Interviewer: The starting design is an antibody Fv against an antibiotic biosynthesis monooxygenase from Chlorobiales.

The target sequence is: MIIRLVKMSFQPQESTRFLSLYKQVHPKILSFPGCVSVELLHEVHDEHAYTTYSLWQNNDALEAYRQSDFFKATWTEVRKMLRSKTLAISYRKVEI

The starting Fv is: VH: EVQLVESGAEVKKPGASVKVSCKASGYASDVNFMHWVRQAPGQRLEWMGWIVFKSGNIKYSQKFQDRVTITRDTSASTAYMELSSLRSEDTAIYYCARQEYDITFSSGGVTYKISFYWGQGTLVTVSS VL: QSALTQPASVSGSPGQSITISCTGTSSDVGELDSISWFQQHPGKAPKLMLYDVSKRASGVSSRFSGSKSGNTASLTISGLQAEDEADYYCSSTLELARLVFGGGTKLTVL

Folding the sequences together gives this model.
């Protein structure tokens, strides 16, 4: 199981546009082979910062999604809305 | 056009389980969700859960999550809903419903259209 | 609670306009803009009429329109016809992509 976090900081005028885009693309992300879940998190102390929290069966599934034309087209639009560089990190859960 | 055919009506006793099948046929979008929705006589629609046929991703209603199991057989184009520990209150028509997204990429972003196709419904009667 | 509240019944005469409301918390209606409306005739499966508040499903008459204000979504049927007599359900996508239906509204055409 791979946990993927992508923190995005938006220009103030673009946050609503991003939320609209996310609602449109969310069903497609859920339909990718190996996608387990996708959630959008709003940062408590930054009105214009959001993080996608996604779970993938394995790294190959995540990478296939990231290399897709769908992801590339979506990311091209999202990049225009950002005010700063994104932080994207993948994790495995530590079983303790 | 997607067509959904559900399994036939069933009569069950309290404490038993029921498994309803929903076979899909016809051309379908890549992005689709198979929902299960029930309706007791004279009552509202109740959503039970969905499965994404392609990925196998599942979401259950909080009300039913302890008693419902949704599965699919991709080779048979069939989804299944199994409800366990049946009670008289589970007497209802059980629908499968396929929600499809037609997604179009353009220079202005992503646009989509939603379609919904319903099975004929499966009557499950639970009586002592 | 994540309930969507609809009036139990509404009525109108042929040719009139009627509106059916669907009210929830901000997390149910105002947050997601994902409100859909279904029509169900007696003994039949439901039919999708509107999605995303105001978008008409394929083949649905322009007499059916939708809007949202605050935590209330509205389905409006103009030029009411006898065939519009049915039950109408709103639905929304909740947190974690779960779906919820409103209690339904019986529309009677007098």
């Amino acid at each position: 199981m791979i946990i993927r976090l992508v923190k995005m900081s938006f220009q103030p005028q673009e946050s609503t546009r991003f939320l609209s885009l996310y609602k449109q693309v969310h069903p497609k992300i859920l339909s990718f082979p190996g996608c387990v879940s996708v959630e959008l998190l709003h940062e408590v102390h930054d009105e214009h910062a959001y993080t996608t929290y996604s779970l993938w069966q394995n790294n190959d599934a995540l990478e296939a999604y990231r290399q897709s034309d769908f992801f590339k087209a979506t990311w091209t639009e999202v990049r225009k809305m950002l005010r700063s560089k994104t932080l994207a990190i993948s994790y495995r859960k530590v079983e303790i | 056009e997607v067509q959904l055919v559900e399994s036939g009506a069933e009569v069950k006793k309290p404490g038993a389980s029921v498994k309803v099948s929903c076979k899909a046929s016809g051309y379908a979008s890549d992005v689709n969700f198979m929902h299960w929705v029930r309706q007791a006589p004279g009552q509202r629609l109740e959503w039970m859960g969905w499965i994404v046929f392609k990925s196998g991703n599942i979401k259950y209603s909080q009300k039913f999550q302890d008693r419902v199991t949704i599965t699919r057989d991709t080779s048979a184009s069939t989804a299944y809903m199994e409800l366990s520990s049946l009670r008289s209150e589970d007497t209802a028509i059980y629908y499968c419903a396929r929600q499809e997204y037609d997604i179009t990429f353009s220079s202005g972003g992503v646009t989509y259209k939603i379609s919904f196709y319903w099975g004929q419904g499966t009557l499950v009667t639970v009586s002592s | 609670q994540s309930a969507l509240t609809q009036p139990a019944s509404v009525s109108g005469s042929p040719g009139q306009s009627i509106t059916i409301s669907c009210t929830g918390t901000s997390s149910d209606v105002g947050e997601l803009d994902s409100i859909s409306w279904f029509q169900q005739h007696p003994g039949k499966a439901p039919k999708l009429m509107l999605y995303d508040v105001s978008k008409r499903a394929s083949g649905v008459s322009s007499r059916f329109s939708g809007s949202k204000s605050g935590n209330t979504a509205s389905l409006t049927i103009s030029g009411l016809q006898a065939e519009d007599e049915a039950d109408y359900y709103c639905s929304s996508t909740l947190e974690l992509a779960r779906l919820v239906f409103g209690g339904g509204t019986k529309l009677t055409v007098l």

How does it sit on the target?

Designer: All structures and binding outcomes here are computed predictions, not measurements. With each chain numbered sequentially, VH V31, F33, V52, Y101 and I103 gather around target P27, K28, L30 and S31 on one helix. VH S55 and N57 hydrogen-bond to the target backbone at L30 and V36, respectively. Farther out, VH F105 rests against target F70 and A73, and VL L96 against target E39.

Interviewer: Does VH D30E with VH N57Y reduce the hold on the target?

Designer: Yes, the predicted hold is greatly reduced. VH D30 only grazes target K28 and S31, while VH N57 bonds to the backbone of target V36. Tyrosine may be too bulky there, but the mutant cannot be placed reliably, and neither substitution can be blamed alone.

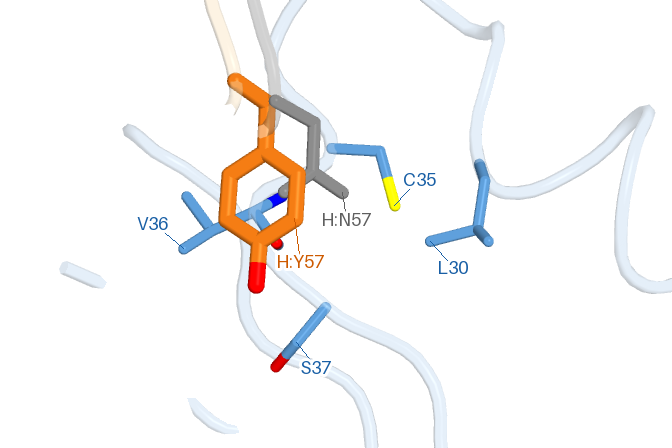
VH N57Y, overlaid on the earlier pose, with the old side chain gray, the new one orange and target L30, C35, V36 and S37 blue. Only one of the repeated predictions is pictured each time, with dashes for its possible hydrogen bonds; the text counts only contacts that most of the models share.

Interviewer: Is VH V52I with VH G109S enhancing, neutral or detrimental for affinity?

Designer: Detrimental, by prediction. VH V52 sits against target S31, and VH G109 brushes target E77. Both substitutions add bulk, and losing glycine restricts the loop, but the mutant's placement is too uncertain to establish a cause.

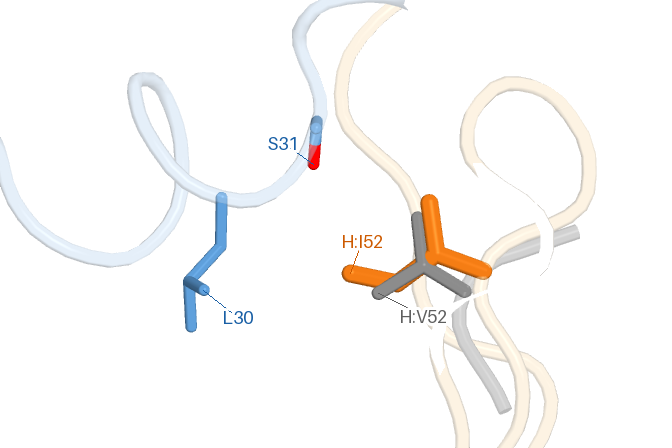
VH V52I beside target L30 and S31.

Interviewer: Would ordering VL A97L give me a better binder?

Designer: Yes, a far better one is predicted, and it becomes the best design so far. Alanine makes no lasting contact, whereas leucine reaches target H26, P27 and L30, probably burying a largely nonpolar patch. Nearby, VH F33 gains target S31, VH S55 moves its backbone bond from target L30 to S31, and VH N57 lets go of target V36.

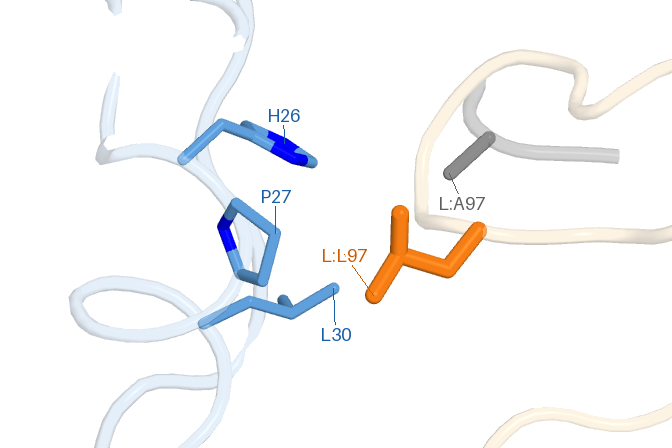
VL A97L beside target H26, P27 and L30.

Interviewer: Does VH N57S sacrifice binding strength?

Designer: Yes, predicted strength falls. In the best design so far, the asparagine bonds to the backbone of target L30, F32 and C35. Serine bonds to target V36 instead, and VH S55 loses target P33. The longer amide seems better able to bridge the loop following the helix.

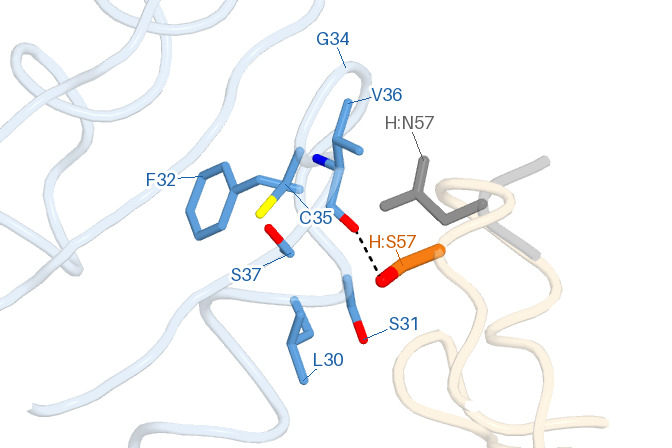
VH N57S with target L30, F32, C35 and V36.

Interviewer: Does VL E95Q loosen the hold?

Designer: No, the modelled hold becomes firmer, and the substitution is kept. Glutamate has no stable contact, while glutamine lies against target E39 and L40 and bonds to the L40 backbone. Removing a negative charge beside target E39 plausibly helps, as does the amide's ability to donate a hydrogen bond.

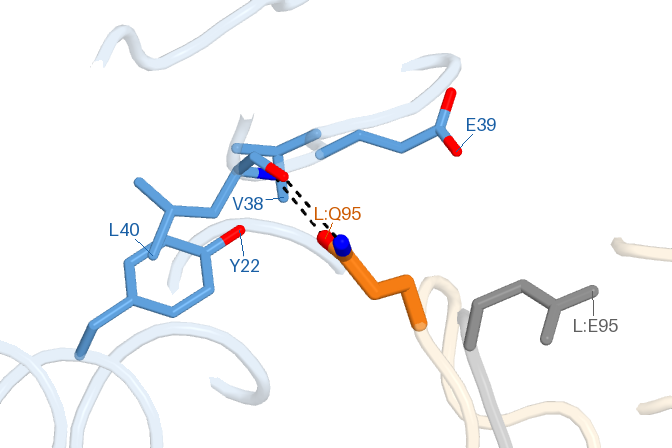
VL E95Q with target Y22, V38, E39 and L40.

Interviewer: How would you classify the effect of VH F33A on affinity?

Designer: Strongly detrimental in the prediction. The phenyl ring covers target P27, L30 and S31. The mutant has no dependable pose, but a methyl group presumably cannot fill the space the ring leaves.

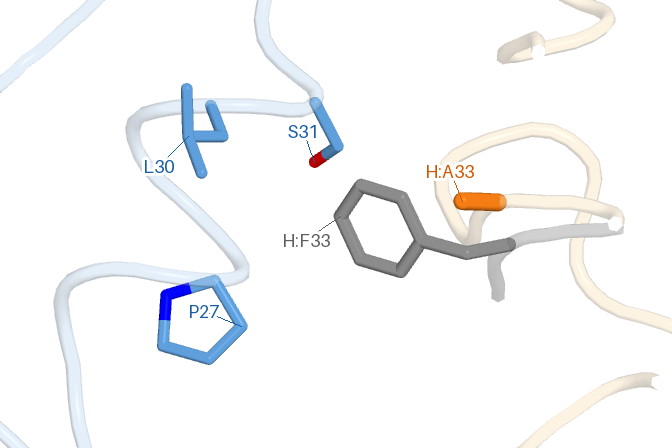
VH F33A, overlaid on the earlier pose, with target P27, L30 and S31.

Interviewer: Would VH V52S with VH N57Q give me a better binder?

Designer: No, a worse one is expected. Serine gives up valine's contact with target S31. Glutamine keeps the backbone bond to target C35 but trades L30 and F32 for V36, and VH S55 loses target S31 and P33. Either lost packing or an overlong amide could be responsible.

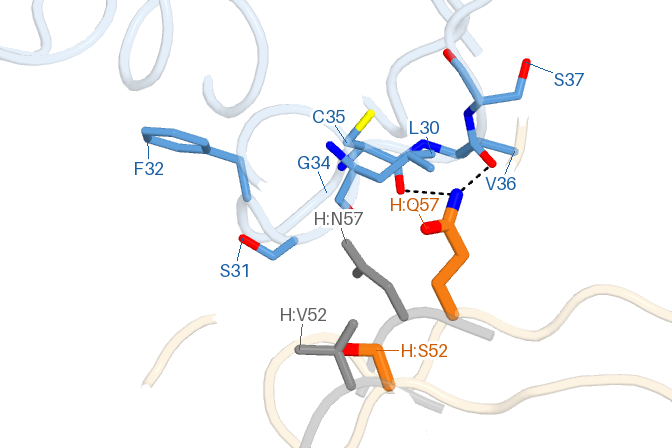
VH V52S and N57Q along target L30, S31, F32, C35 and V36.

Interviewer: Does VL Q95R cost binding strength?

Designer: Yes, a great deal of predicted strength is lost. Arginine might seem a natural partner for target E39, yet it settles on nothing, giving up glutamine's packing and its bond to the target L40 backbone. The pose shifts, and VH W50 leaves target L30. Fit appears to matter more here than opposite charge.

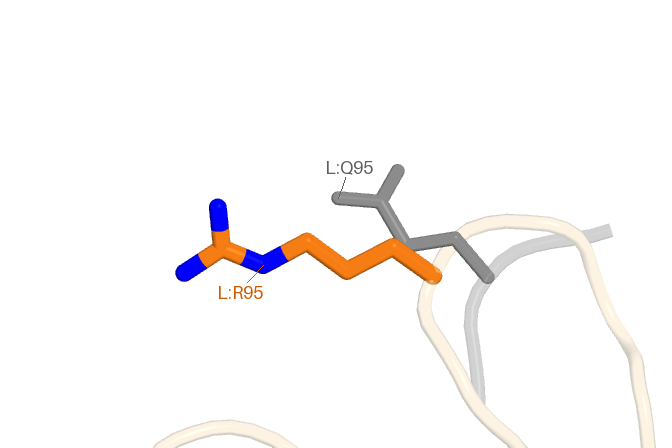
VL Q95R, with the old binder overlaid on the new pose and no target residue close enough to draw.

Interviewer: Does VH V31L with VL L97K reduce the hold?

Designer: Yes, the computed hold drops sharply. VH V31 lies against target P27 and K28, and VL L97 against target H26, P27 and L30. Burying lysine's charge there could be costly, but the mutant's pose is unreliable, and the larger VH side chain may contribute.

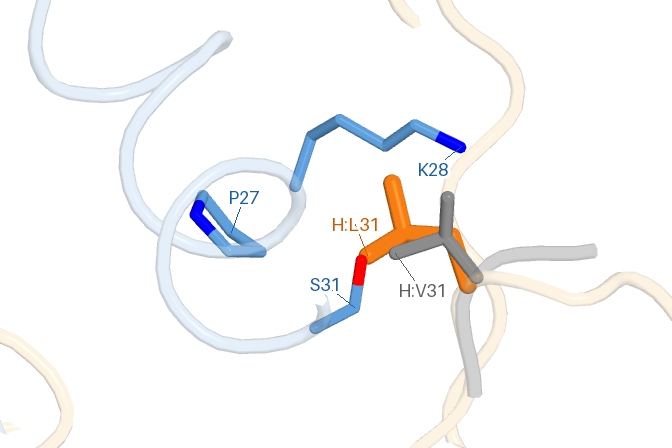
VH V31L beside target P27, K28 and S31.

Interviewer: Is VH S107R with VL L96N enhancing, neutral or detrimental?

Designer: Enhancing for predicted affinity, so both are carried forward. VH 107 has no consistent contact as either residue. At VL 96, leucine rests on target S37, V38 and E39. Asparagine touches target L30 and S37, bonds to the V38 backbone, and uses its own backbone to bond to target H26. Those bonds suggest an explanation, though neither substitution is tested alone.

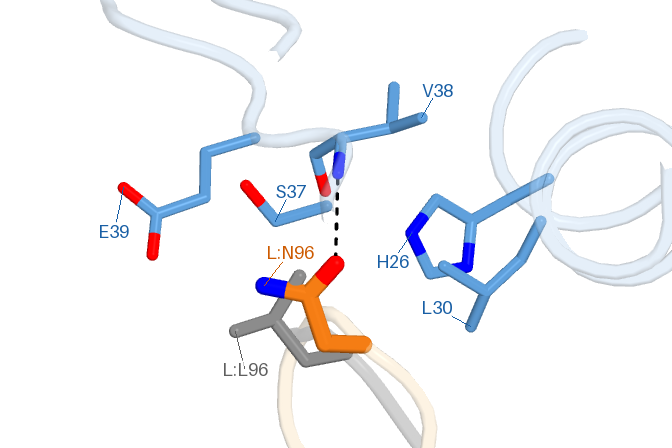
VL L96N among target H26, L30, S37, V38 and E39.

Interviewer: Would ordering VH F33L with VH N57K improve on what I have now?

Designer: No, it is predicted to bind far worse. Leucine loses the ring's contacts with target P27, L30 and S31. Lysine retains backbone bonds to target L30, F32 and C35, but not the one asparagine now makes to G34. VH V52 and S55 also lose contacts with target S31, so the pair seems to unsettle this whole patch.

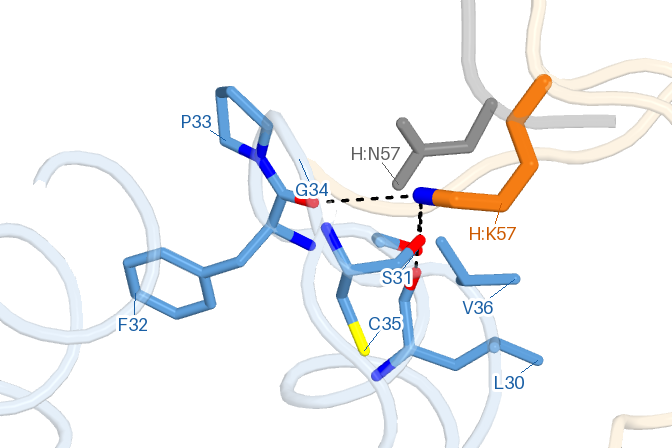
VH N57K along target L30 through V36.

Interviewer: Does VH K59R with VL Q95Y sacrifice strength?

Designer: Yes, modelled strength falls steeply. Arginine preserves lysine's bond to the target V36 backbone. Tyrosine still touches target E39 but lacks glutamine's bond to L40, and VL N96 loses its bond to target H26. That hints at a disturbed VL loop, without clearing the VH substitution.

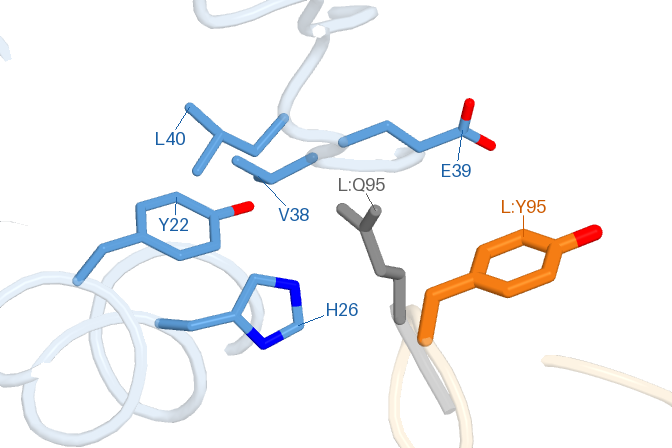
VL Q95Y with target H26, V38, E39 and L40.

Interviewer: Does VH T111I weaken the hold?

Designer: No, the predicted hold is about the same, and the substitution is not kept. Threonine only skims target Q24, and isoleucine finds no regular partner, so there seems little to lose or gain.

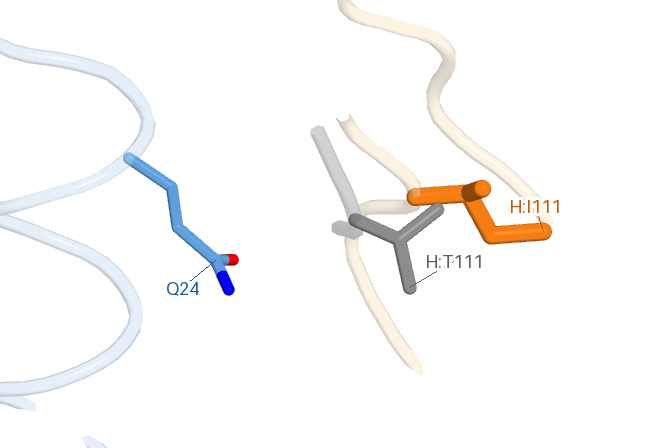
VH T111I near target Q24.

Interviewer: How would you classify VL L32I?

Designer: Neutral for computed affinity, so leucine stays. Leucine contacts target L19, while isoleucine contacts target K23, a helical turn away. One packing contact apparently replaces the other.

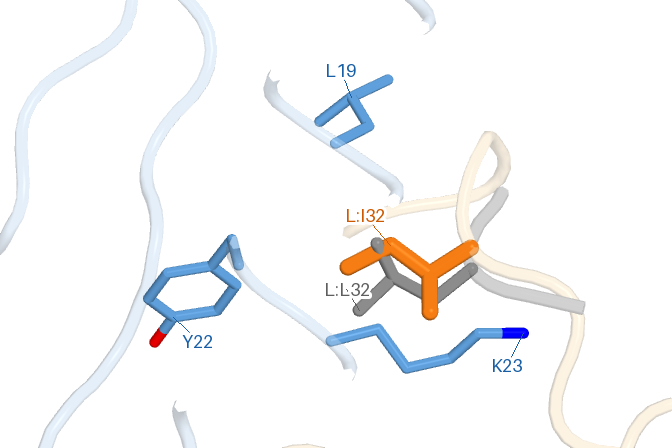
VL L32I beside target L19, Y22 and K23.

Interviewer: Would VH F105K give me a better binder?

Designer: No, a roughly equivalent one is predicted, and phenylalanine stays. The ring lies on target F70, A73 and T74. Lysine keeps none of that, and VL L32 loses target L19. The contacts don't explain why this costs so little.

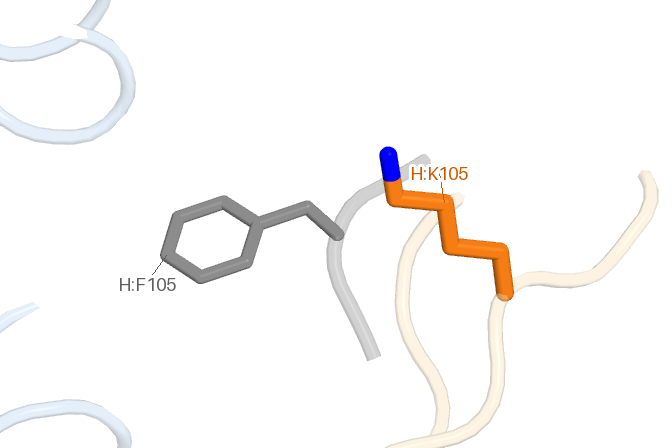
VH F105K, with the old binder overlaid on the new pose and no target residue close enough to draw.

Interviewer: Does VL N96S with VL L97A sacrifice strength?

Designer: Yes, expected strength declines. Serine keeps target L30 and the V38 backbone bond, but loses S37 and the bond to H26. Alanine merely grazes target H26 and L30, where leucine presses against P27 and L30. This agrees with leucine's earlier benefit, although both substitutions may matter.

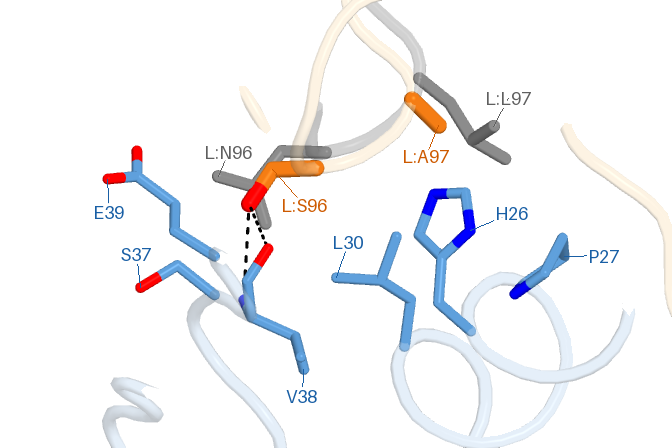
VL N96S and L97A with target H26, P27, L30, S37 and V38.

Interviewer: Does VL D33E with VL S34D reduce the hold?

Designer: No, the modelled hold is essentially unaffected, and neither is kept. Both original residues lightly touch target K23. Glutamate does likewise, and the new aspartate makes no sustained contact. Extra negative charge near a lysine apparently offers little without a well-placed salt bridge.

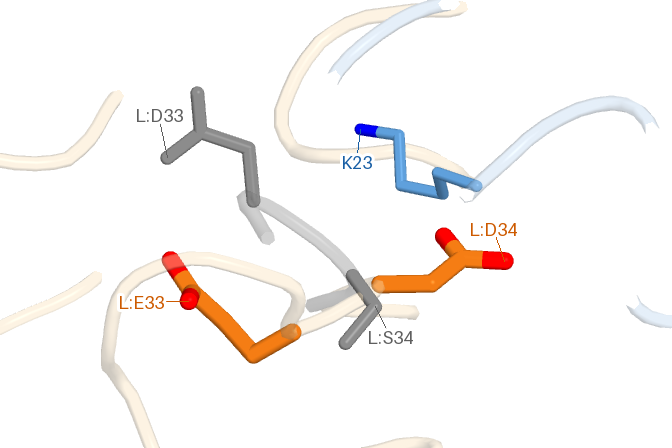
VL D33E and S34D near target K23.

Interviewer: Is VL L97Y enhancing, neutral or detrimental?

Designer: Strongly detrimental to predicted affinity. Tyrosine keeps leucine's contacts with target P27 and L30, and adds packing and a hydrogen bond to H26. However, VH F33 loses target S31, VL L32 loses target L19, and VL Q95 loses its packing on target E39. The larger ring may wedge its neighbours away.

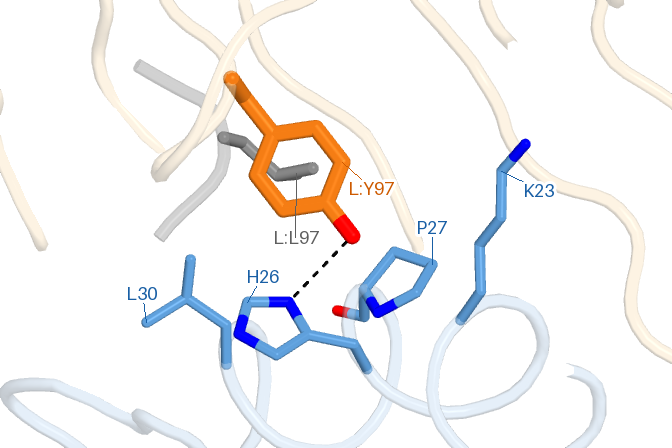
VL L97Y with target K23, H26, P27 and L30.

Interviewer: Which design is best overall?

Designer: The one carrying VL E95Q, L96N and A97L with VH S107R. It is predicted to bind far better than the start, with a confidently modelled interface.

Its sequence is: VH: EVQLVESGAEVKKPGASVKVSCKASGYASDVNFMHWVRQAPGQRLEWMGWIVFKSGNIKYSQKFQDRVTITRDTSASTAYMELSSLRSEDTAIYYCARQEYDITFSRGGVTYKISFYWGQGTLVTVSS VL: QSALTQPASVSGSPGQSITISCTGTSSDVGELDSISWFQQHPGKAPKLMLYDVSKRASGVSSRFSGSKSGNTASLTISGLQAEDEADYYCSSTLQNLRLVFGGGTKLTVL

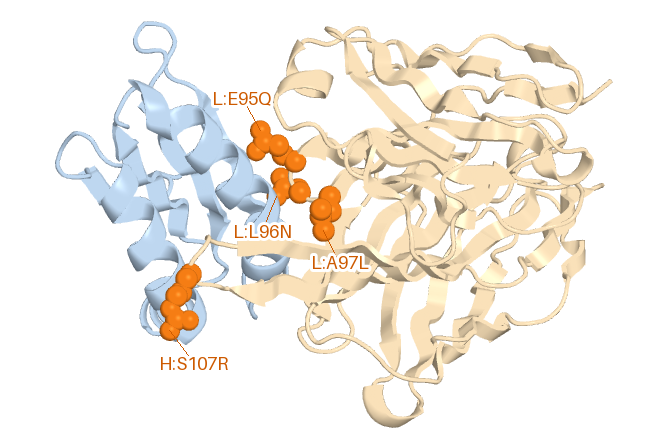
The final complex, with the target pale blue, the binder pale orange and side chains that differ from the start as orange spheres.

Interviewer: What does this target want from a binder?

Designer: The predictions favor nonpolar cover over target P27 and L30, from an aromatic ring at VH 33 and leucine at VL 97, with VH V31, W50 and Y101 around them. Beside that patch, they favor neutral amides that reach exposed backbone: asparagine at VH 57 for the stretch from target L30 to C35, glutamine at VL 95 for target L40, and probably asparagine at VL 96 for target V38.

They disfavor alanine at VH 33, serine at VH 57, glutamate or arginine at VL 95, and either alanine or tyrosine at VL 97. Larger residues at VH 57 also fare poorly, though they appear only alongside other substitutions. The changes tried at VH 105 and 111 and VL 32 to 34 matter little. Above all, the predictions favor central side chains sized to make their own contacts while preserving their neighbours'.